# Tuning a nanobody against a Nocardioides zeae oxidoreductase

The starting design is a 121-residue nanobody modelled against a PPOX class F420-dependent oxidoreductase from Nocardioides zeae. All structures and binding effects described here are inferred by computation, not observed in experiments.

Target sequence: MAPTTPASPPVADEKYVVLTTFTKDGRPKPTPVWIVPFEGAAAVWTVRDSWKVKRVRASGRVQVQGSDVRGKRTHGPTYAGVGRLLDDETSARVAREVVRKYGLFGRLTVLGSRLRRGGAGTVGILLEVERAEG

Starting design: QVQLQESGGGLVQAGGSLRLSCAASGRTDNVVAMGWFRQAPGTEREFVAAILTRTGTTYYADSVKGRFTISIDKAKNTVYLQMNSLKPEDTAVYYCAALEVGLSLVPYLYWGQGTQVTVSS

Predicted structure:
């Protein structure tokens, strides 16, 4: 039986993606991130005190594409749209989805980062993106 | 970069004990967990044990619980795997692993070269 909720974009099923955020003057800044399906869209979980978060707060413009672990090689279609920073409660739900998707490594990563940085040191970014057709 | 150096493997009789060591060097600031995996011929590499470097919290595969103990010496950036009550099925190459989580929050695994453990009956 098919689910009744809208499906997340296929890029949310990628193991790794490059999340591109943009400077004030429009220059792209790619960073590798984990991605999860989240509430009919996609979400990423990342360090709050980072340039990607500052850029999303400023403009919200994002692109995302499947990649290798370091973001050096990309594959598949590019998705483009808007990223929004999530509040602490919703960010915690994103972290739980990271644990669900990435298993043992997800659990170790979330726990290790929280112990090192505190719960407020990380944040979720909701990605409302669509395949960018050429 | 993180480099890992294992030691302590060898040949031991069933029921015996061995202690493996793994020293981490290089840029270890972002290593959040260390652990051990093993691989016997013809099998995929399997998880054995892990420890969170900050708190010492441990995780074990079911097949080794109660027999193996992972520990860490933070001052030396070295993890240990105490293997007791060894069985022939524990025979494998044991690999140390370090889990790096930097600012991207995408983890990267560094691997040692491996050390052979052989358990004879």

Numbering runs sequentially along each chain and follows no antibody scheme. The binder lies against a helical stretch of the target: framework residues F47 and F37 meet target L104 and F105, CDR2 covers target L108 and L115, and CDR1 hydrogen-bonds to target R116. CDR3 touches the same stretch and extends across a neighbouring patch that includes target Y16, W34, W45 and V47.

## Trial 1: Position 106

V to S at position 106, in CDR3, is predicted to destabilize the complex. The valine sits against target Y16, V33 and W34, a nonpolar patch that probably offers a small hydroxyl side chain little compensation for leaving water. The serine variant cannot be placed reliably, and valine stays.

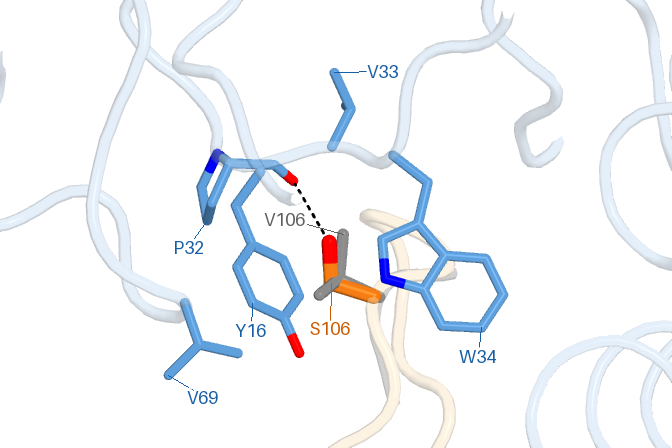
V to S at position 106, with the old side chain gray, the new one orange, and target residues including Y16, V33 and W34 blue. Throughout, dashed lines are the polar contacts of just the one model drawn; the text follows the consensus of the predictions, so the two can differ.

## Trial 2: Position 108

With Y to I at position 108, also in CDR3, predicted affinity increases. The tyrosine rests on target R70, whereas isoleucine only grazes target V69 and R70, so the contacts do not explain the gain. This becomes the best design so far.

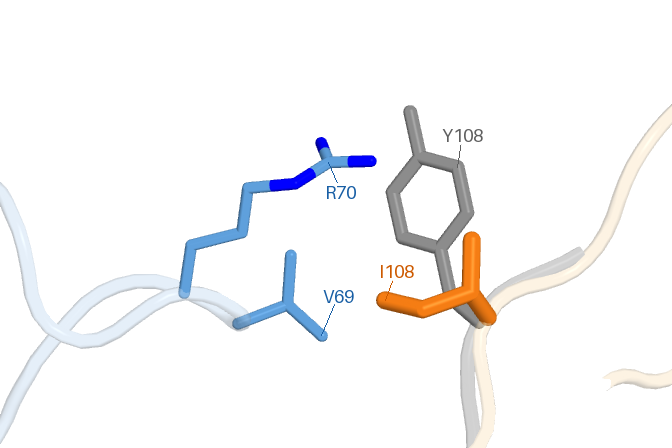
Y to I at position 108, beside target V69 and R70.

## Trial 3: Position 105

L to W at position 105 in CDR3 sends computed binding down. Leucine lies along the target strand at W45, T46 and V47; the indole trades V47 for target W34. New contacts appear nearby, including binder P107 against target T109, which suggests that the loop has to adjust to the bulk. Leucine is retained.

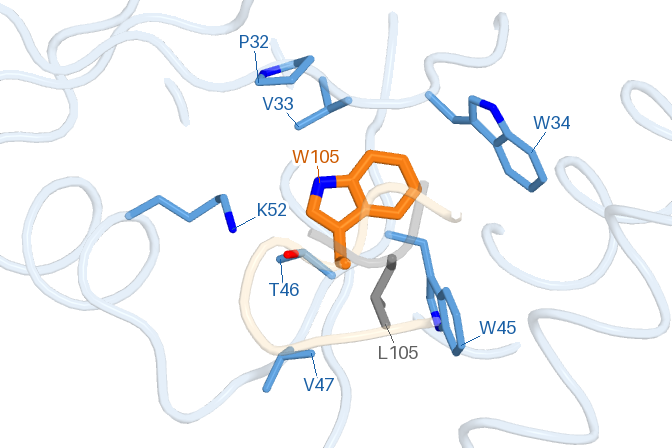
L to W at position 105, among target residues including W34, W45, T46 and V47.

## Trial 4: Positions 29 and 102

D to E at position 29 in CDR1, together with G to Y at position 102 in CDR3, is predicted to be severely damaging. Binder D29 and G102 make backbone hydrogen bonds with target R116 and R117, respectively, and the variant has no trustworthy binding geometry. The loop may need glycine's small size or flexibility, but neither substitution is isolated. Both are dropped.

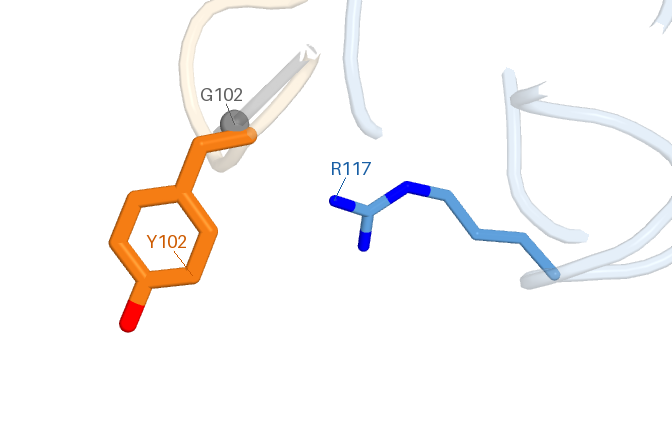
G to Y at position 102, near target R117.

## Trial 5: Position 30

N to D at position 30 in CDR1 leaves predicted affinity about the same. A glancing contact with target R116 becomes a salt bridge, and binder I108 settles against target R70. The cost of desolvating the charges may cancel their attraction. The substitution is not adopted here.

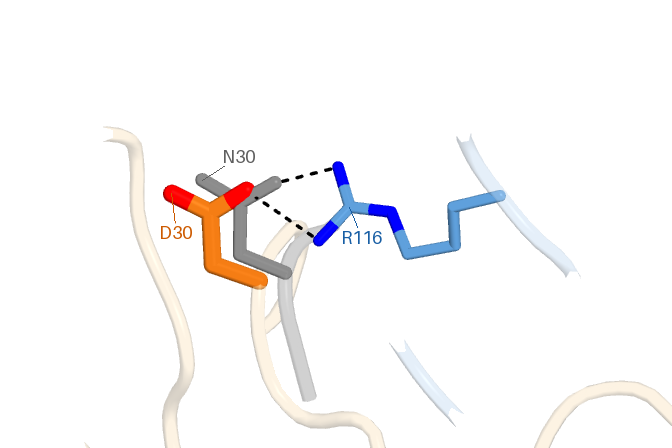
N to D at position 30, beside target R116.

## Trial 6: Position 101

Predicted affinity decreases with V to A at position 101 in CDR3. Valine's packing against target T109 disappears, and a backbone hydrogen bond to target R117, along with added packing by binder L99 and I108, apparently fails to compensate. Valine remains.

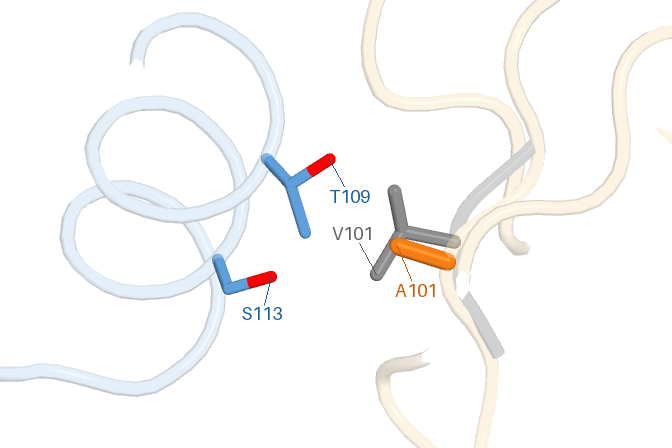
V to A at position 101, with target T109 and S113.

## Trial 7: Positions 30 and 103

N to D at position 30, now paired with L to R at position 103 in CDR3, is predicted to stabilize the complex. Binder D30 again forms its salt bridge with target R116. The new arginine exchanges leucine's contact with target V47 for a hydrogen bond to the backbone of target D49, despite lying near the positive target R117. Since D30 alone changes little, R103 probably supplies the gain, alone or with D30. Both are carried forward.

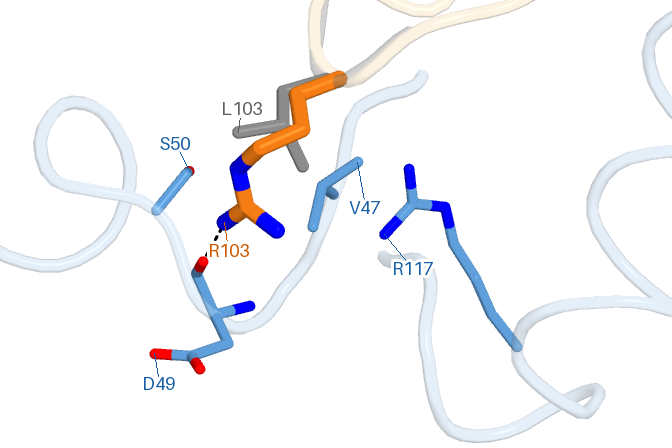
L to R at position 103, with target V47, D49, S50 and R117.

## Trial 8: Position 59

After Y to G at position 59 in CDR2, computed binding goes down sharply. The tyrosine covers target R107 and L108, while glycine holds no lasting contact. Losing a broad ring against the helix is the likely cost, and the substitution is discarded.

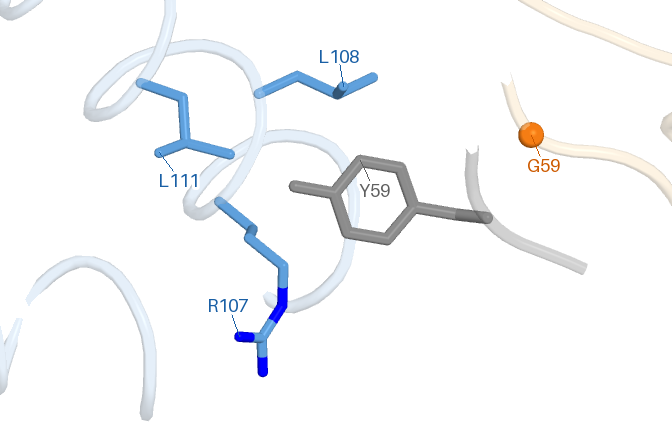
Y to G at position 59, facing target R107, L108 and L111.

## Trial 9: Position 106

V to M at position 106 gives lower predicted affinity. Methionine keeps valine's partners and also reaches target P32 and V69, yet touching more need not mean fitting better. With serine also unfavorable, this site seems to prefer a compact nonpolar side chain, and valine is kept.

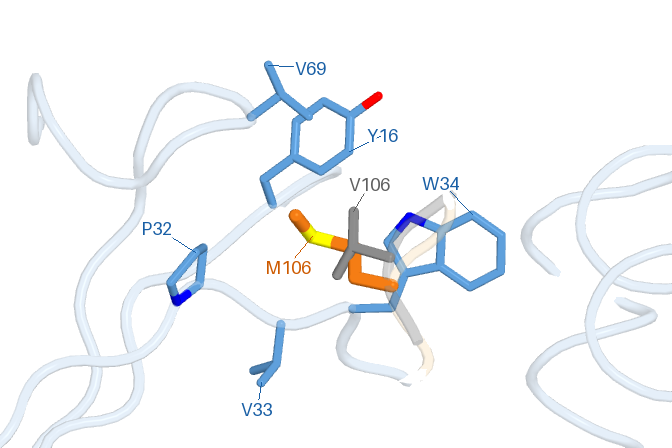
V to M at position 106, among target Y16, P32, V33, W34 and V69.

## Trial 10: Position 55

T to V at position 55 in CDR2 is predicted to be advantageous. Both side chains lean on target L115 and have nearly the same shape, so a methyl in place of the hydroxyl plausibly suits that leucine better. V55 joins the best design so far.

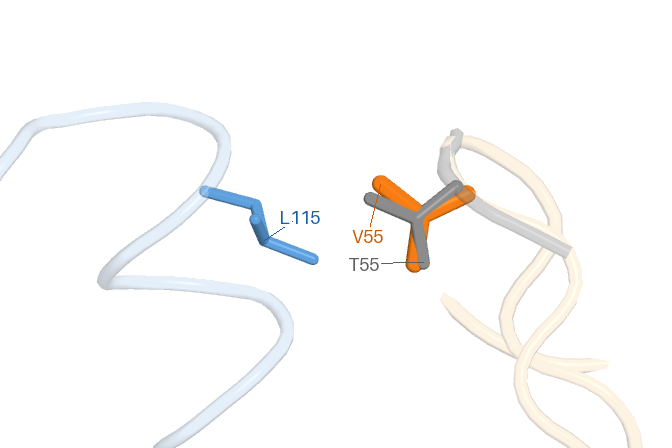
T to V at position 55, next to target L115.

## Trial 11: Positions 30 and 99

Combining D to V at position 30 with L to F at position 99 in CDR3 makes predicted affinity much lower. The salt bridge to target R116 gives way to a faint contact. Phenylalanine keeps leucine's partners, target F105 and L108, and adds T109. Lost charge pairing, crowding by the ring, or both could be responsible, and neither substitution is kept.

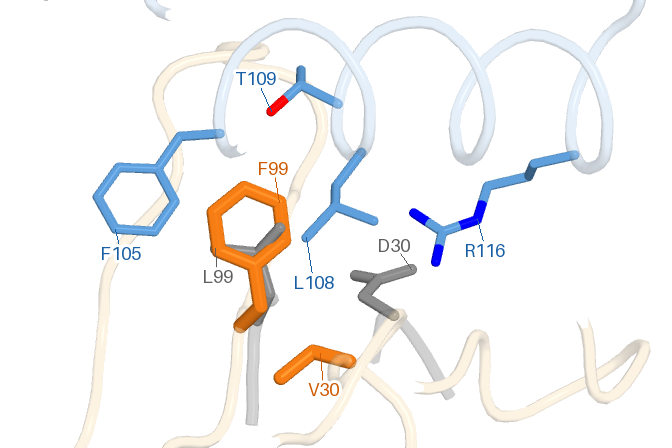
L to F at position 99 and D to V at position 30, with target F105, L108, T109 and R116.

## Trial 12: Position 109

L to I at position 109 in CDR3 is predicted to be tolerated, with essentially no change. Either isomer presents a similar hydrocarbon surface to target F105, which may explain the tie. The best design so far keeps leucine.

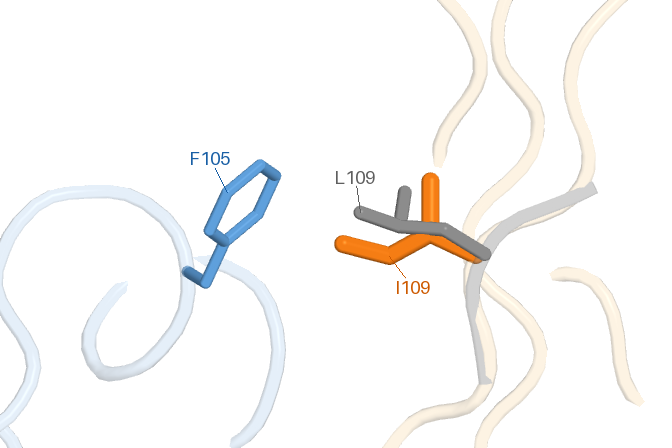
L to I at position 109, beside target F105.

## Trial 13: Positions 99 and 108

L to F at position 99 plus I to V at position 108 is predicted to destabilize the complex. Phenylalanine meets target F105 and L108 just as leucine does, while the shorter valine loses the light touch on target V69 and R70. Binder L52 also comes away from target L111. The cost cannot be assigned to one substitution, and both are set aside.

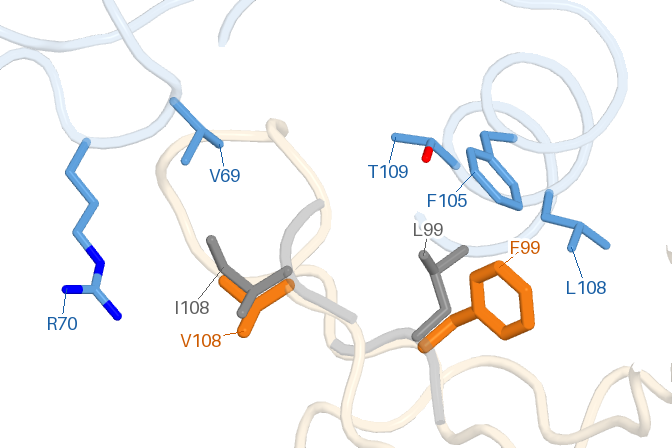
L to F at position 99 and I to V at position 108, with target residues including V69, R70, F105 and L108.

## Trial 14: Positions 99 and 109

When L to F at position 99 accompanies L to M at position 109, computed binding goes down. Methionine still meets target F105, and phenylalanine adds target T109. Every pairing with binder F99 has fared worse, hinting that the ring fits poorly, although it is not tested alone. Both leucines stay.

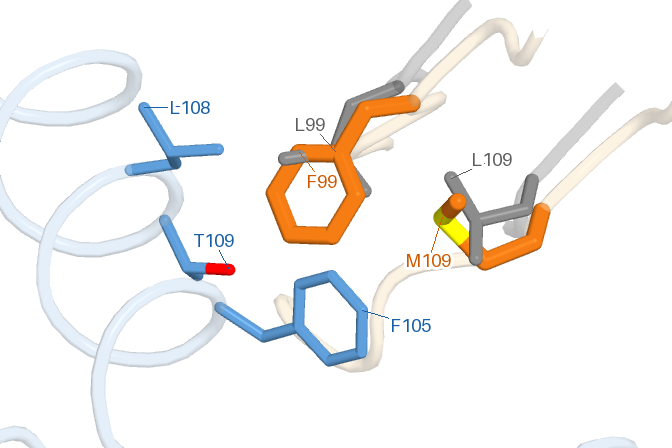
L to F at position 99 and L to M at position 109, against target F105, L108 and T109.

## Trial 15: Positions 52 and 107

L to N at position 52 in CDR2, with P to L at position 107 in CDR3, is predicted to destabilize the complex greatly. Beforehand, binder L52 contacts target L108 and L111, and the proline lies on target W34; afterwards, the binder's placement is uncertain. A polar amide facing leucines could be costly, as could losing proline's restraint on the loop. The pair is rejected.

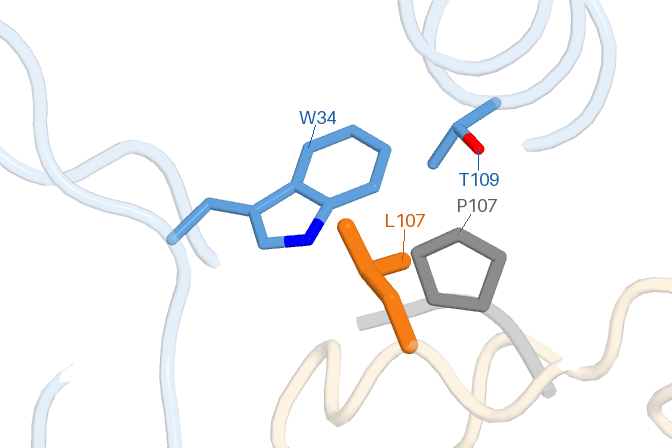
P to L at position 107, with target W34 and T109.

## Trial 16: Positions 59 and 109

With Y to F at position 59 and L to I at position 109, predicted affinity is higher. The ring shifts from target L104, R107 and L108 to L108 and L111, two contacts that binder L52 gives up. Binder F37 gains target L104, and the isoleucine stays on target F105. Because I109 alone is neutral, the likelier cause is a less polar ring settling among leucines. Both substitutions are carried forward.

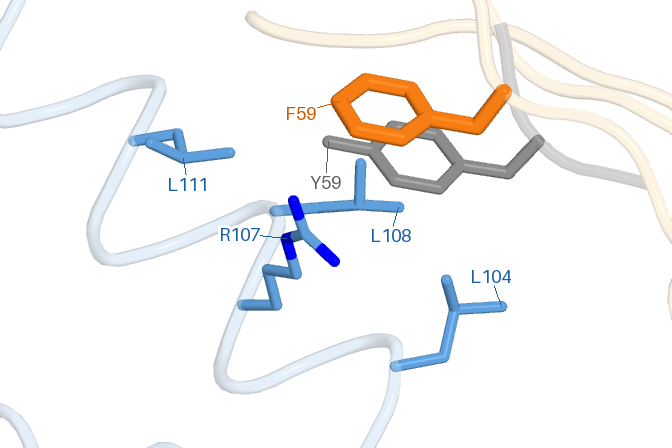
Y to F at position 59, facing target L104, R107, L108 and L111.

## Trial 17: Positions 54 and 108

R to L at position 54 in CDR2 and I to Y at position 108 together leave computed binding roughly level. Leucine removes a positive charge near target R116 and contacts target L115, while tyrosine adds target R70 to the existing contact with V69. A gain at position 54 might be offset by reversing trial 2, but the effects are not separated. Neither is adopted.

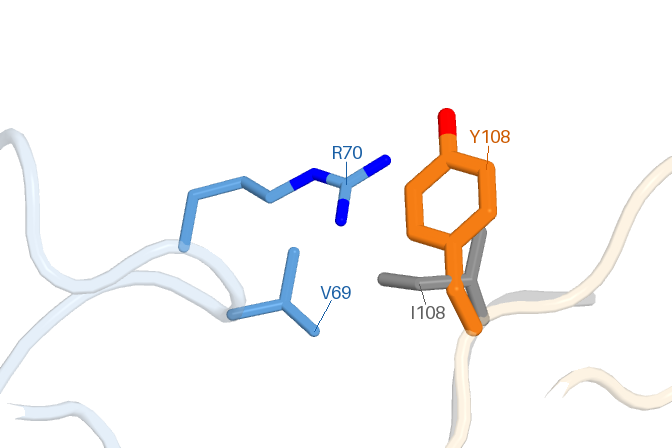
I to Y at position 108, beside target V69 and R70.

## Trial 18: Positions 59 and 101

F to K at position 59 with V to I at position 101 is predicted to be very damaging. Lysine finds no stable partner where the ring covered target L108 and L111. Isoleucine still touches target T109 but lacks valine's backbone hydrogen bond to target R116, and binder V32 and I108 lose packing too. Removing the ring echoes trial 8, though either substitution could contribute. Both are discarded.

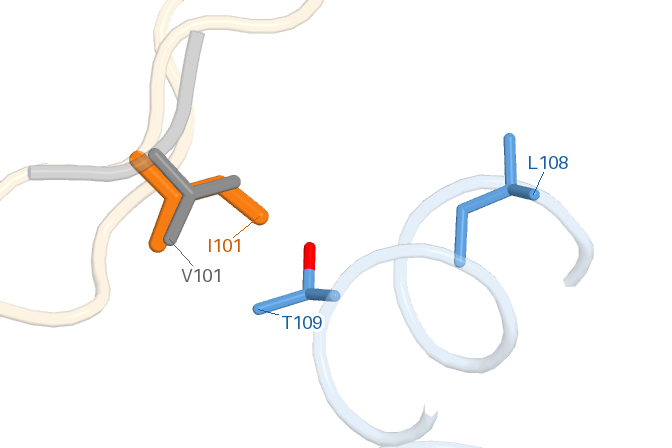
V to I at position 101, near target L108 and T109.

## The final design

The overall best comes from trial 16, with a confidently modelled interface and much higher predicted affinity than the start. Its new residues are D30, V55, F59, R103, I108 and I109.

Final design: QVQLQESGGGLVQAGGSLRLSCAASGRTDDVVAMGWFRQAPGTEREFVAAILTRVGTTFYADSVKGRFTISIDKAKNTVYLQMNSLKPEDTAVYYCAALEVGRSLVPIIYWGQGTQVTVSS

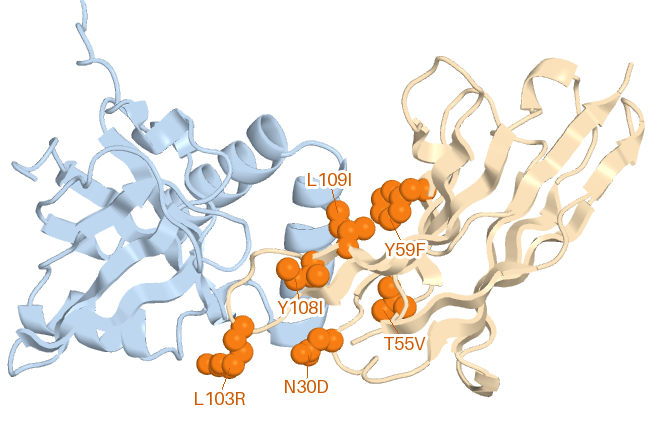
The final complex, with the target pale blue, the binder pale orange, and side chains that differ from the start as orange spheres.

## What this target wants from a binder

Along the target's helical stretch, the predictions favor nonpolar side chains: an aromatic ring at binder position 59, preferably phenylalanine, valine at 55 and 101, and leucine or isoleucine at 109. Leucine looks safest at 52 and 99, though that evidence comes from paired substitutions. Binder F37 and F47 also contact this surface but are untested.

Around target W34 and W45, the predictions favor fit over bulk, with leucine at binder position 105, valine at 106 and probably proline at 107. Isoleucine is preferred at 108, for unclear reasons. The favored polar pairing is binder R103 reaching the backbone of target D49, together with binder D30 facing target R116.

The modelled results argue against stripping the ring from position 59, shrinking 101, enlarging 105 or 106, or making 106 polar, and more tentatively against replacing binder G102. Extra contacts alone are a poor guide to predicted affinity on this surface.